# Mutations in a nanobody designed against a Daphnia RNase H domain

The nanobody covers a largely helical face of an RNase H type-1 domain-containing protein from Daphnia, together with an adjoining loop and strand. This surface mixes aromatic and aliphatic side chains with polar and charged ones.

Target sequence: MYNQMHPDFTVDRNGYVIVYIDGACPGNGIQGARGGIGVWFGNNHPLNVSEPLRRHEFIHTNPTNQVAEIKAAIRACELLRNYGVERVVIFTDSQYLIDSITDWIFTWQSNGWRTYQGQPVVHKALYEELLFWTRDFDCVEWSHVPSHYNKADSLAKIGAESY

Starting nanobody sequence: QVQLVESGGGLVQPGGSLRLSCAASGFTFSRHFMSWVRQAPGEGFEWVSSIFVDGSILDGDSAKGRFTTSRDDAKNTLYLQMSNLQPEDTGVYYCATLVPIGRGRLRWSWGQGTQVTVSS

Co-folded model of the target and the binder:
């Protein structure tokens, strides 16, 4: 059931709701590392997210920037689903996430989730979850933004410090 | 071009069974997860299930325990075996897949659908 209140979203020329995502993981991949996510819809937007990743969210995966970035994307999709959004552009500074979800994932699905060098792709389950969360959109666009222009950067860092 | 053609719908009595098929062409079927989606008269779309290339399945609440999703990659065909059908299962059933369309965009591509009617 969708909420009847509709916050103001910024929309691009083609009708895509604009969202920025970022993940932060101080200590990247080591035991005890902290993670956080940021989701940014606009200045002081009521749906902006700054949250820590809880231990249970990465207890079975190493806490890395990749985990935080995939989780931030999932969170953005979850939020937008509540408002019936059909078209979204997701800005991220992770070219790896973009290439993964828009291109390489189709090869990975067919080859047993291996990179071209034959190594297992890390975070298969998280990528599958992200694909699942796109199910209510008509179209999802993934676009790169340089990290110093990523509007979600500070939200992700603050989230990683909030546990 | 991506083409998805559903078949196997029809009229069935409550408690009955149907097997839906979706013939796929215009893309490499074995590289794409596939979904079943349905729309009851006058209602929005409801996701029924998704099946990944490795055969793992995510079922929606409506599918659990009654519907079995499968795929045959050699035949480029997606299947939905429905059992114990009830009137609330009436609707148009679509297969769908997520397809890259360039410039970092992914779009859901849908078939024309097949009508399932469960009439008491």
């Amino acid at each position: 059931m969708y909420n009847q209140m509709h916050p103001d979203f910024t929309v691009d020329r083609n009708g895509y709701v604009i969202v920025y995502i970022d993940g932060a993981c101080p200590g990247n991949g080591i035991q005890g590392a902290r993670g956080g996510i940021g989701v940014w819809f606009g200045n002081n937007h009521p749906l902006n997210v700054s949250e820590p990743l809880r231990r249970h969210e990465f207890i079975h995966t190493n806490p890395t920037n990749q985990v935080a970035e995939i989780k931030a994307a999932i969170r953005a999709c979850e939020l937008l689903r509540n408002y019936g959004v059909e078209r979204v552009v997701i800005f991220t500074d992770s070219q790896y996430l973009i290439d993964s979800i828009t291109d390489w994932i189709f090869t990975w699905q067919s080859n047993g989730w291996r990179t071209y060098q034959g190594q297992p792709v890390v975070h298969k389950a998280l990528y599958e979850e992200l694909l699942f969360w796109t199910r209510d959109f008509d179209c999802v666009e993934w676009s790169h933004v340089p990290s110093h222009y990523n509007k979600a950067d500070s939200l992700a860092k603050i989230g990683a410090e909030s546990y | 071009q991506v083409q998805l053609v559903e078949s196997g719908g029809g009229l069935v009595q409550p408690g009955g069974s149907l097997r839906l098929s979706c013939a796929a062409s215009g893309f490499t079927f074995s590289r794409h997860f596939m979904s079943w989606v349905r729309q009851a008269p006058g209602e929005g779309f409801e996701w029924v299930s998704s099946i990944f290339v490795d055969g793992s399945i995510l079922d929606g609440d409506s599918a659990k325990g009654r519907f079995t999703t499968s795929r045959d990659d050699a035949k480029n065909t997606l299947y939905l075996q429905m059992s114990n059908l009830q009137p609330e299962d009436t609707g148009v059933y679509y297969c769908a897949t997520l397809v890259p369309i360039g410039r970092g965009r992914l779009r859901w591509s849908w078939g024309q659908g097949t009508q399932v009617t469960v009439s008491s």

All structures, and every judgement of whether a mutation strengthens, weakens or preserves binding, are computed rather than measured. Residues are numbered sequentially along each chain, not by an antibody scheme, and CDR1, CDR2 and CDR3 are the nanobody's binding loops. Each round mutates the baseline, the best design so far.

## Round 1: His32Gly

His32Gly against the baseline gives a large predicted advantage to the baseline. In CDR1, His32 rests against target Phe106, whereas the variant cannot be placed reliably on the target. Glycine removes the ring and loosens the backbone, and either effect could explain the loss. His32 stays.

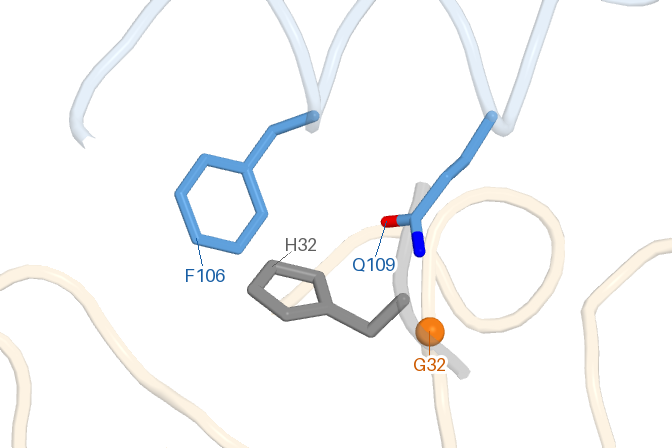
His32Gly is shown with the old side chain in gray, the new residue in orange, and target Phe106 and Gln109 in blue. In every panel, a dashed line is a polar contact in that particular model; a bond that most other predictions lack is treated as absent in the text.

## Round 2: Asp54Ser and Leu106Ile

With Asp54Ser and Leu106Ile, predicted binding deteriorates sharply relative to the baseline. Asp54 in CDR2 forms a salt bridge with target Lys124 but lies near the like-charged Glu128. Leu106 in CDR3 contacts target Phe106 and shares a backbone hydrogen bond with target Val140. No dependable complex emerges, and this round cannot separate the two mutations. Neither is carried forward.

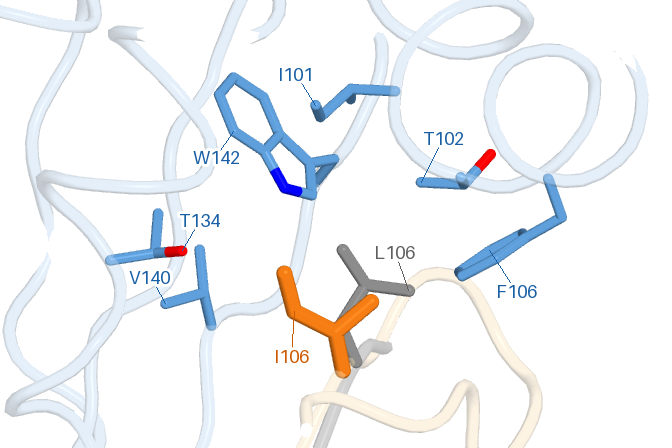
Leu106Ile is shown among target residues including Ile101, Phe106, Val140 and Trp142.

## Round 3: Arg107Gly

Following Arg107Gly, the modelled complex shows severely impaired binding. Arg107 in CDR3 only grazes target Asp138 and Cys139, so its direct contacts do not explain why the variant lacks a credible binding mode. Positive charge near the target's aspartate may matter, as may a backbone less flexible than glycine's. The mutation is dropped.

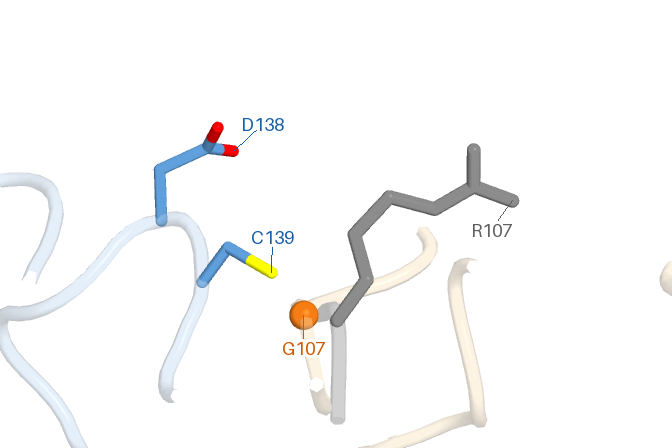
Arg107Gly is laid onto the earlier design's pose beside target Asp138 and Cys139.

## Round 4: Phe52His and Trp108Gln

The form with Phe52His and Trp108Gln is predicted to perform far worse than the baseline. Phe52 in CDR2 lies against target Glu128. Trp108 in CDR3 leans on target Arg135, hydrogen-bonds to the backbone of Thr134 and pairs its own backbone with that of Asp138. Both replacements are smaller and more polar, and either could account for the variant's uncertain placement. The baseline stands.

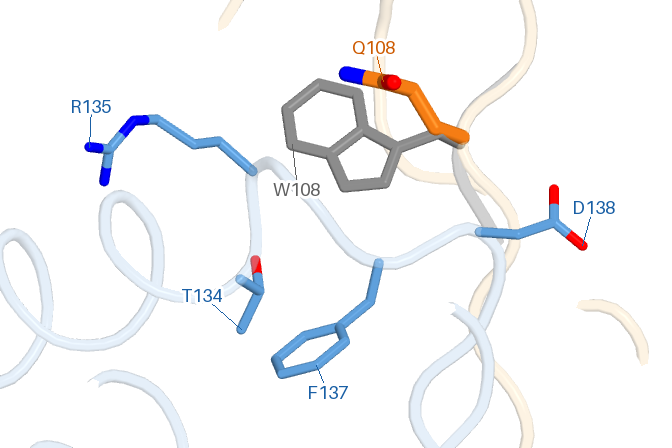
Trp108Gln is overlaid on the earlier design's pose with target Thr134, Arg135, Phe137 and Asp138.

## Round 5: Phe52Tyr

Phe52Tyr brings a large loss in computed affinity. It adds only a hydroxyl to the CDR2 ring that meets target Glu128, yet leaves no well-defined complex. The site may lack room for the hydroxyl, or may bury it without a hydrogen-bond partner. Phenylalanine is retained.

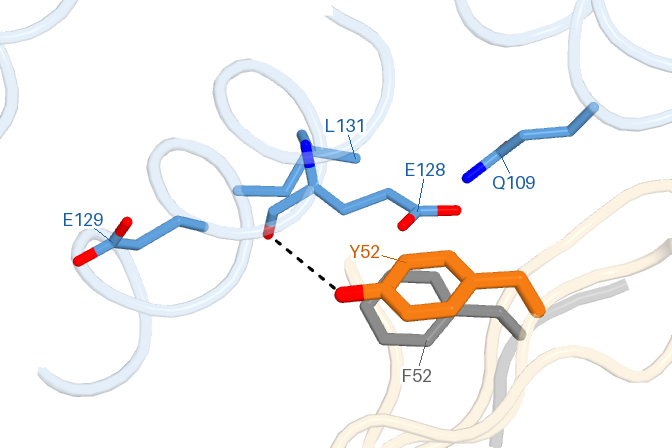
Phe52Tyr is shown with target Gln109, Glu128, Glu129 and Leu131.

## Round 6: Phe33Pro

Between Phe33Pro and the baseline, predicted binding strongly favors the baseline. Phe33 in CDR1 contacts target Leu131 and makes a backbone hydrogen bond to target Gln109. Proline has neither an aromatic ring nor a backbone NH, and it restricts loop shape, which plausibly explains why the variant finds no convincing fit. Phe33 stays.

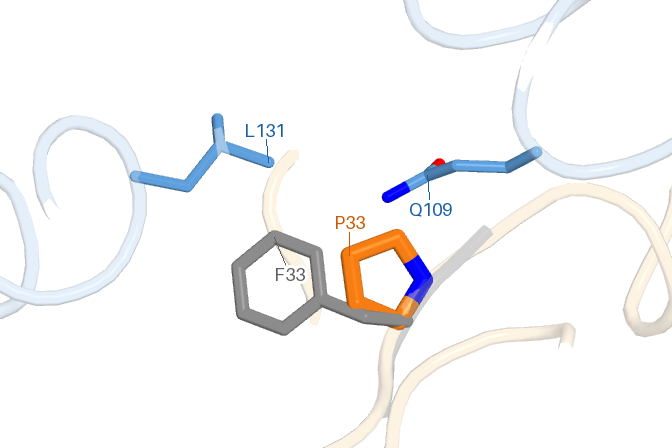
Phe33Pro is shown beside target Gln109 and Leu131.

## Round 7: Arg107Val and Trp108His

For Arg107Val with Trp108His, modelled binding falls far below the baseline. These CDR3 mutations remove a positive charge near target Asp138 and shrink the ring that lies on target Arg135. The variant's position is too uncertain to show new contacts, and neither mutation can be blamed alone. Both are discarded.

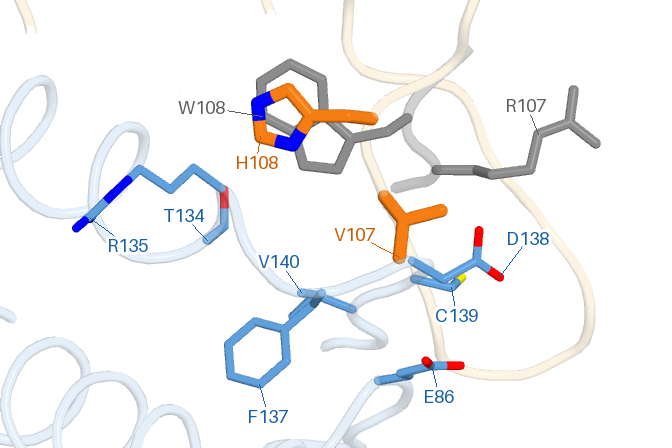
Arg107Val and Trp108His are laid onto the earlier design's pose, with target residues including Thr134, Arg135, Asp138 and Cys139.

## Round 8: Phe33Val and Trp108His

After Phe33Val and Trp108His, the complex shows greatly impaired binding in the prediction. The original CDR1 and CDR3 rings reach target Leu131 and Arg135, respectively. Smaller side chains may fall short at either site, although there is no trustworthy arrangement in which to check this. The baseline is unchanged.

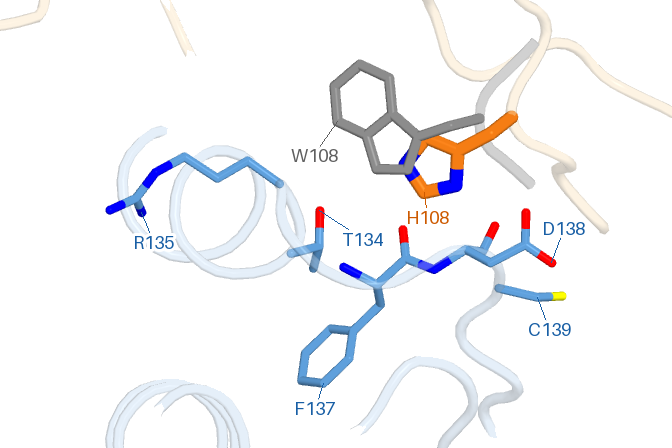
Trp108His is superimposed on the earlier design's pose near target Thr134, Arg135, Phe137 and Asp138.

## Round 9: Arg31Tyr and Leu106Ile

The form carrying Arg31Tyr and Leu106Ile is expected to bind far worse than the baseline. Arg31 in CDR1 contacts target Phe106 and Ser110 and hydrogen-bonds to Thr107, while the variant has no reliable placement. Leu106Ile now appears in two large losses, suggesting that branching next to the backbone fits poorly by target Phe106 and Val140, but neither round isolates it. Both mutations are dropped.

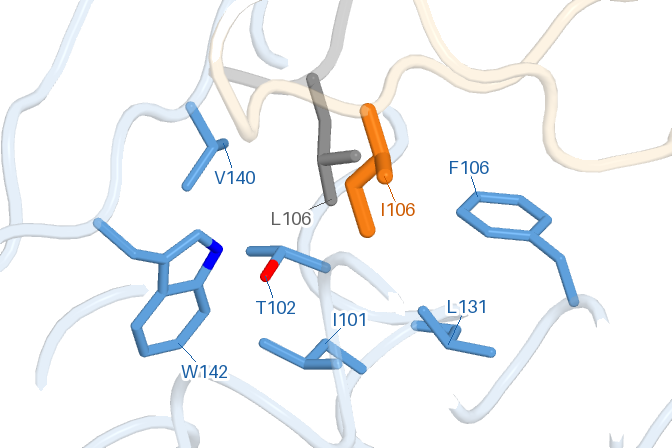
Leu106Ile is shown with target residues including Phe106, Leu131, Val140 and Trp142.

## Round 10: Arg107Glu

Arg107Glu produces a large loss in predicted affinity. It reverses the CDR3 charge beside target Asp138, and the model no longer settles on a binding mode. Repulsion between the carboxylates is a reasonable inference, though the glycine result suggests that losing the positive side chain is already costly. Glutamate is not adopted.

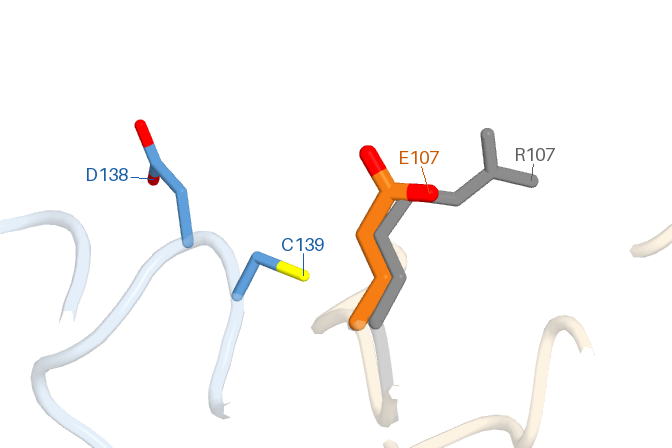
Arg107Glu is shown next to target Asp138 and Cys139.

## Round 11: Pro100Thr

Comparing Pro100Thr with the baseline gives the baseline a wide advantage in computed binding. Pro100 in CDR3 sits against target Phe106, and the threonine variant cannot be positioned with confidence. Threonine frees the backbone and brings a hydroxyl to a nonpolar contact, both of which may be unfavorable. Proline stays.

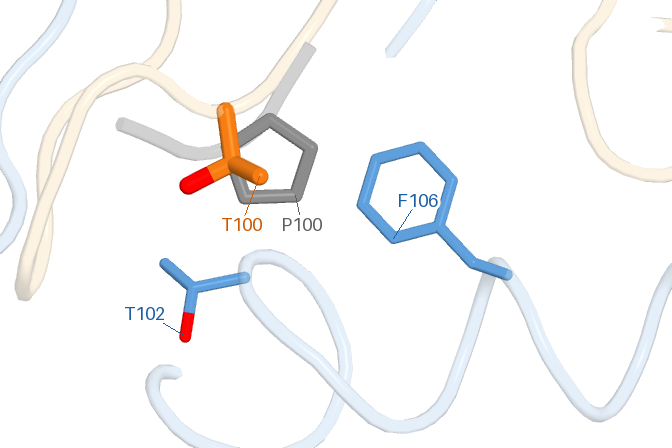
Pro100Thr is shown with target Thr102 and Phe106.

## Round 12: Pro100Val

With Pro100Val, predicted binding deteriorates relative to the baseline, though less than with threonine. Valine preserves the contact with target Phe106, and binder Arg107 now rests against target Asp138. A nonpolar side chain thus seems better tolerated than a polar one, while proline's ring probably offers a shape or rigidity that valine lacks. The baseline stands.

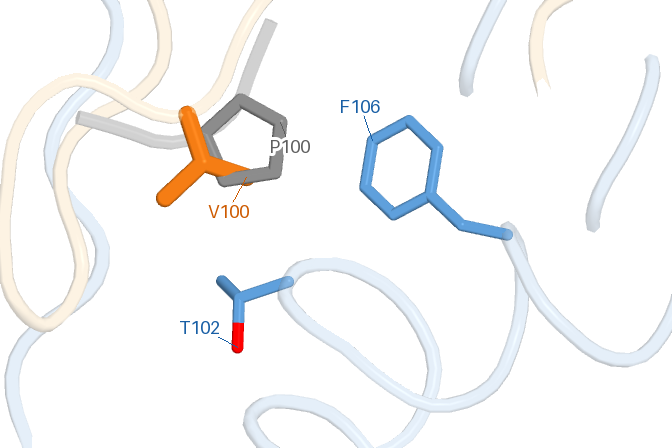
Pro100Val is shown beside target Thr102 and Phe106.

## Round 13: Arg107Lys

Following Arg107Lys, the modelled complex shows improved binding. Where arginine only brushes the surface, Lys107 forms a salt bridge with target Asp138. Nearby in CDR3, Arg105 gains a contact with target Tyr16. Unlike glycine, valine and glutamate, lysine keeps the positive charge, and its compact tip may meet the carboxylate more easily than arginine's broad guanidinium group. This variant becomes the baseline.

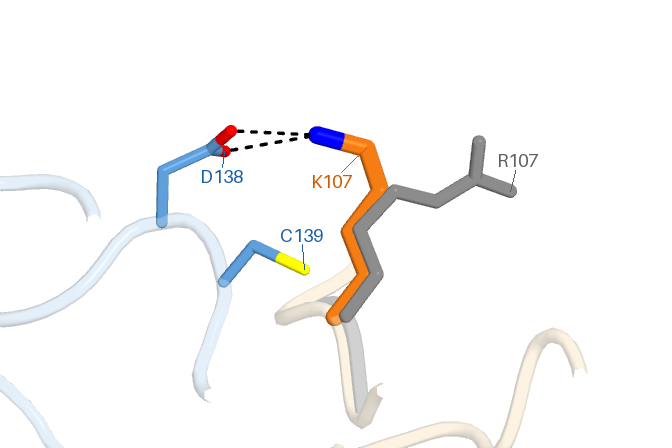
Arg107Lys is shown with target Asp138 and Cys139.

## Round 14: Gly104Ala

The Gly104Ala form is predicted to perform about on a par with the baseline. This CDR3 position keeps its backbone hydrogen bond with target Trp142, and the new methyl group adds packing against the same residue. The extra contact brings no clear benefit, which suggests that the position works mainly through its backbone. Gly104 is retained.

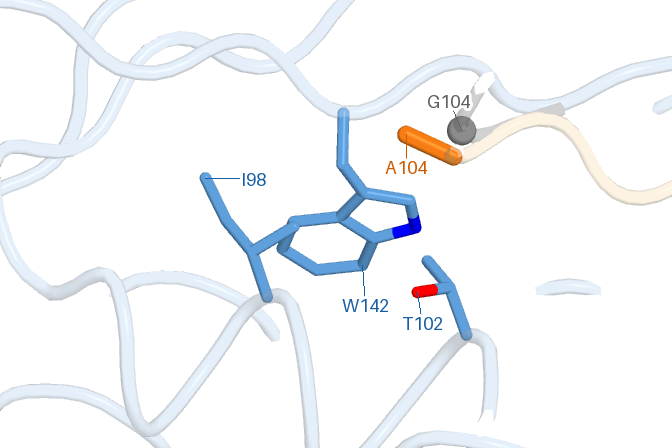
Gly104Ala is shown with target Ile98, Thr102 and Trp142.

## Round 15: Leu58Tyr

Leu58Tyr yields a gain in computed affinity. Leu58 in CDR2 contacts target Phe132, whereas tyrosine reaches both Phe132 and Glu128. Binder Phe52 also picks up a contact with target Leu131. The larger, flat ring appears to cover this helix more fully and may help seat the rest of the loop. Tyr58 joins Lys107 in the baseline.

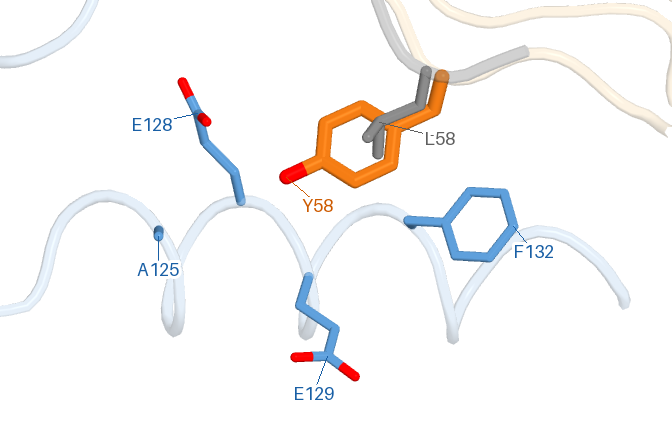
Leu58Tyr is shown with target Ala125, Glu128, Glu129 and Phe132.

## Round 16: Ser30Met and Asp54Ser

Ser30Met with Asp54Ser, set against the baseline, gives the predicted advantage to the variant. In CDR1, Ser30 hardly reaches target Gln109 and Ser110, while the longer methionine settles against Ser110. In CDR2, Ser54 gives up the salt bridge with target Lys124 and hydrogen-bonds to target Glu128, as binder Ser56 now does too.

Added packing, relief of charge repulsion or both may explain the gain. Since Ser54 is accommodated here, Leu106Ile looks the likelier cause of the loss in round 2, although the baselines differ. Both mutations are carried forward.

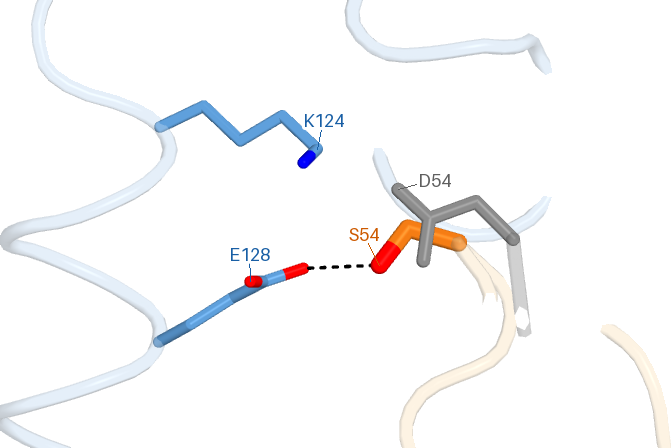
Asp54Ser is shown with target Lys124 and Glu128.

## Round 17: Tyr58Asn and Lys107Gly

With Tyr58Asn and Lys107Gly, expected binding deteriorates steeply from the baseline. The mutations remove the CDR2 ring on target Phe132 and the CDR3 side chain that bridges to target Asp138 and lies along Cys139. No credible complex remains. The result agrees with the earlier loss from glycine at binder position 107, and the share due to asparagine is unknown. Neither mutation is kept.

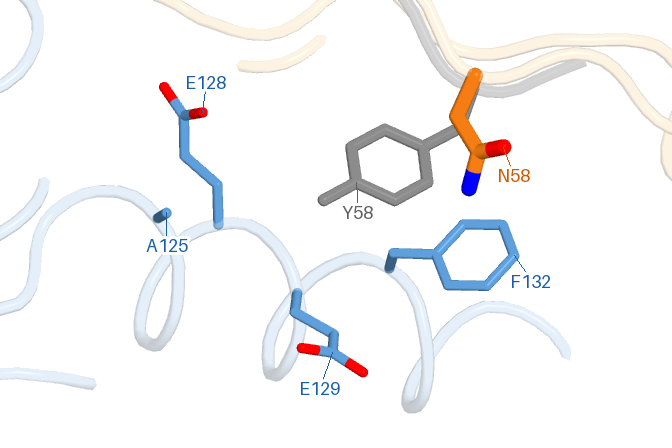
Tyr58Asn is laid onto the earlier design's pose with target Ala125, Glu128, Glu129 and Phe132.

## The design with Ser30Met, Asp54Ser, Leu58Tyr and Arg107Lys

The best design is the baseline set in round 16. It is predicted to bind far better than the starting nanobody, and its interface is modelled with confidence.

Final nanobody sequence: QVQLVESGGGLVQPGGSLRLSCAASGFTFMRHFMSWVRQAPGEGFEWVSSIFVSGSIYDGDSAKGRFTTSRDDAKNTLYLQMSNLQPEDTGVYYCATLVPIGRGRLKWSWGQGTQVTVSS

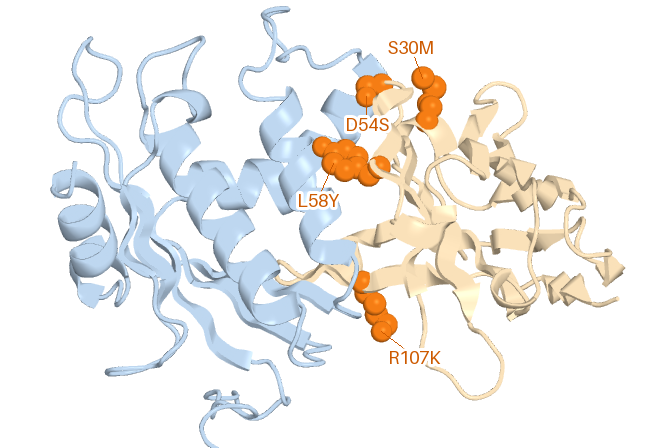
The whole final complex is shown with the target in pale blue, the binder in pale orange, and the side chains of Ser30Met, Asp54Ser, Leu58Tyr and Arg107Lys as orange spheres.

## What the target wants from a binder

Along the target's loop and strand, the predictions favor backbone pairing by CDR3, with binder Gly104, Leu106 and Trp108 bonded to target Trp142, Val140 and Asp138, respectively. Positive side chains complement this acidic stretch: binder Arg105 meets target Glu141, and lysine is the best residue tried at binder position 107, opposite target Asp138.

On the helices, the predictions favor rings and nonpolar packing. Binder Arg31, His32, Pro100 and Leu106 gather around target Phe106, binder Phe33 and Phe52 cover target Leu131, and binder Tyr58 joins framework Trp47 on target Phe132. A neutral hydrogen-bond donor at binder position 54, facing target Glu128, and methionine at position 30 are favored as a pair.

The predictions argue against glycine at binder positions 32 and 107, an acid at 107, proline at 33, tyrosine at 52, and threonine or valine in place of Pro100. Smaller residues at 108 and isoleucine at 106 also look unfavorable, although that evidence comes only from paired mutations.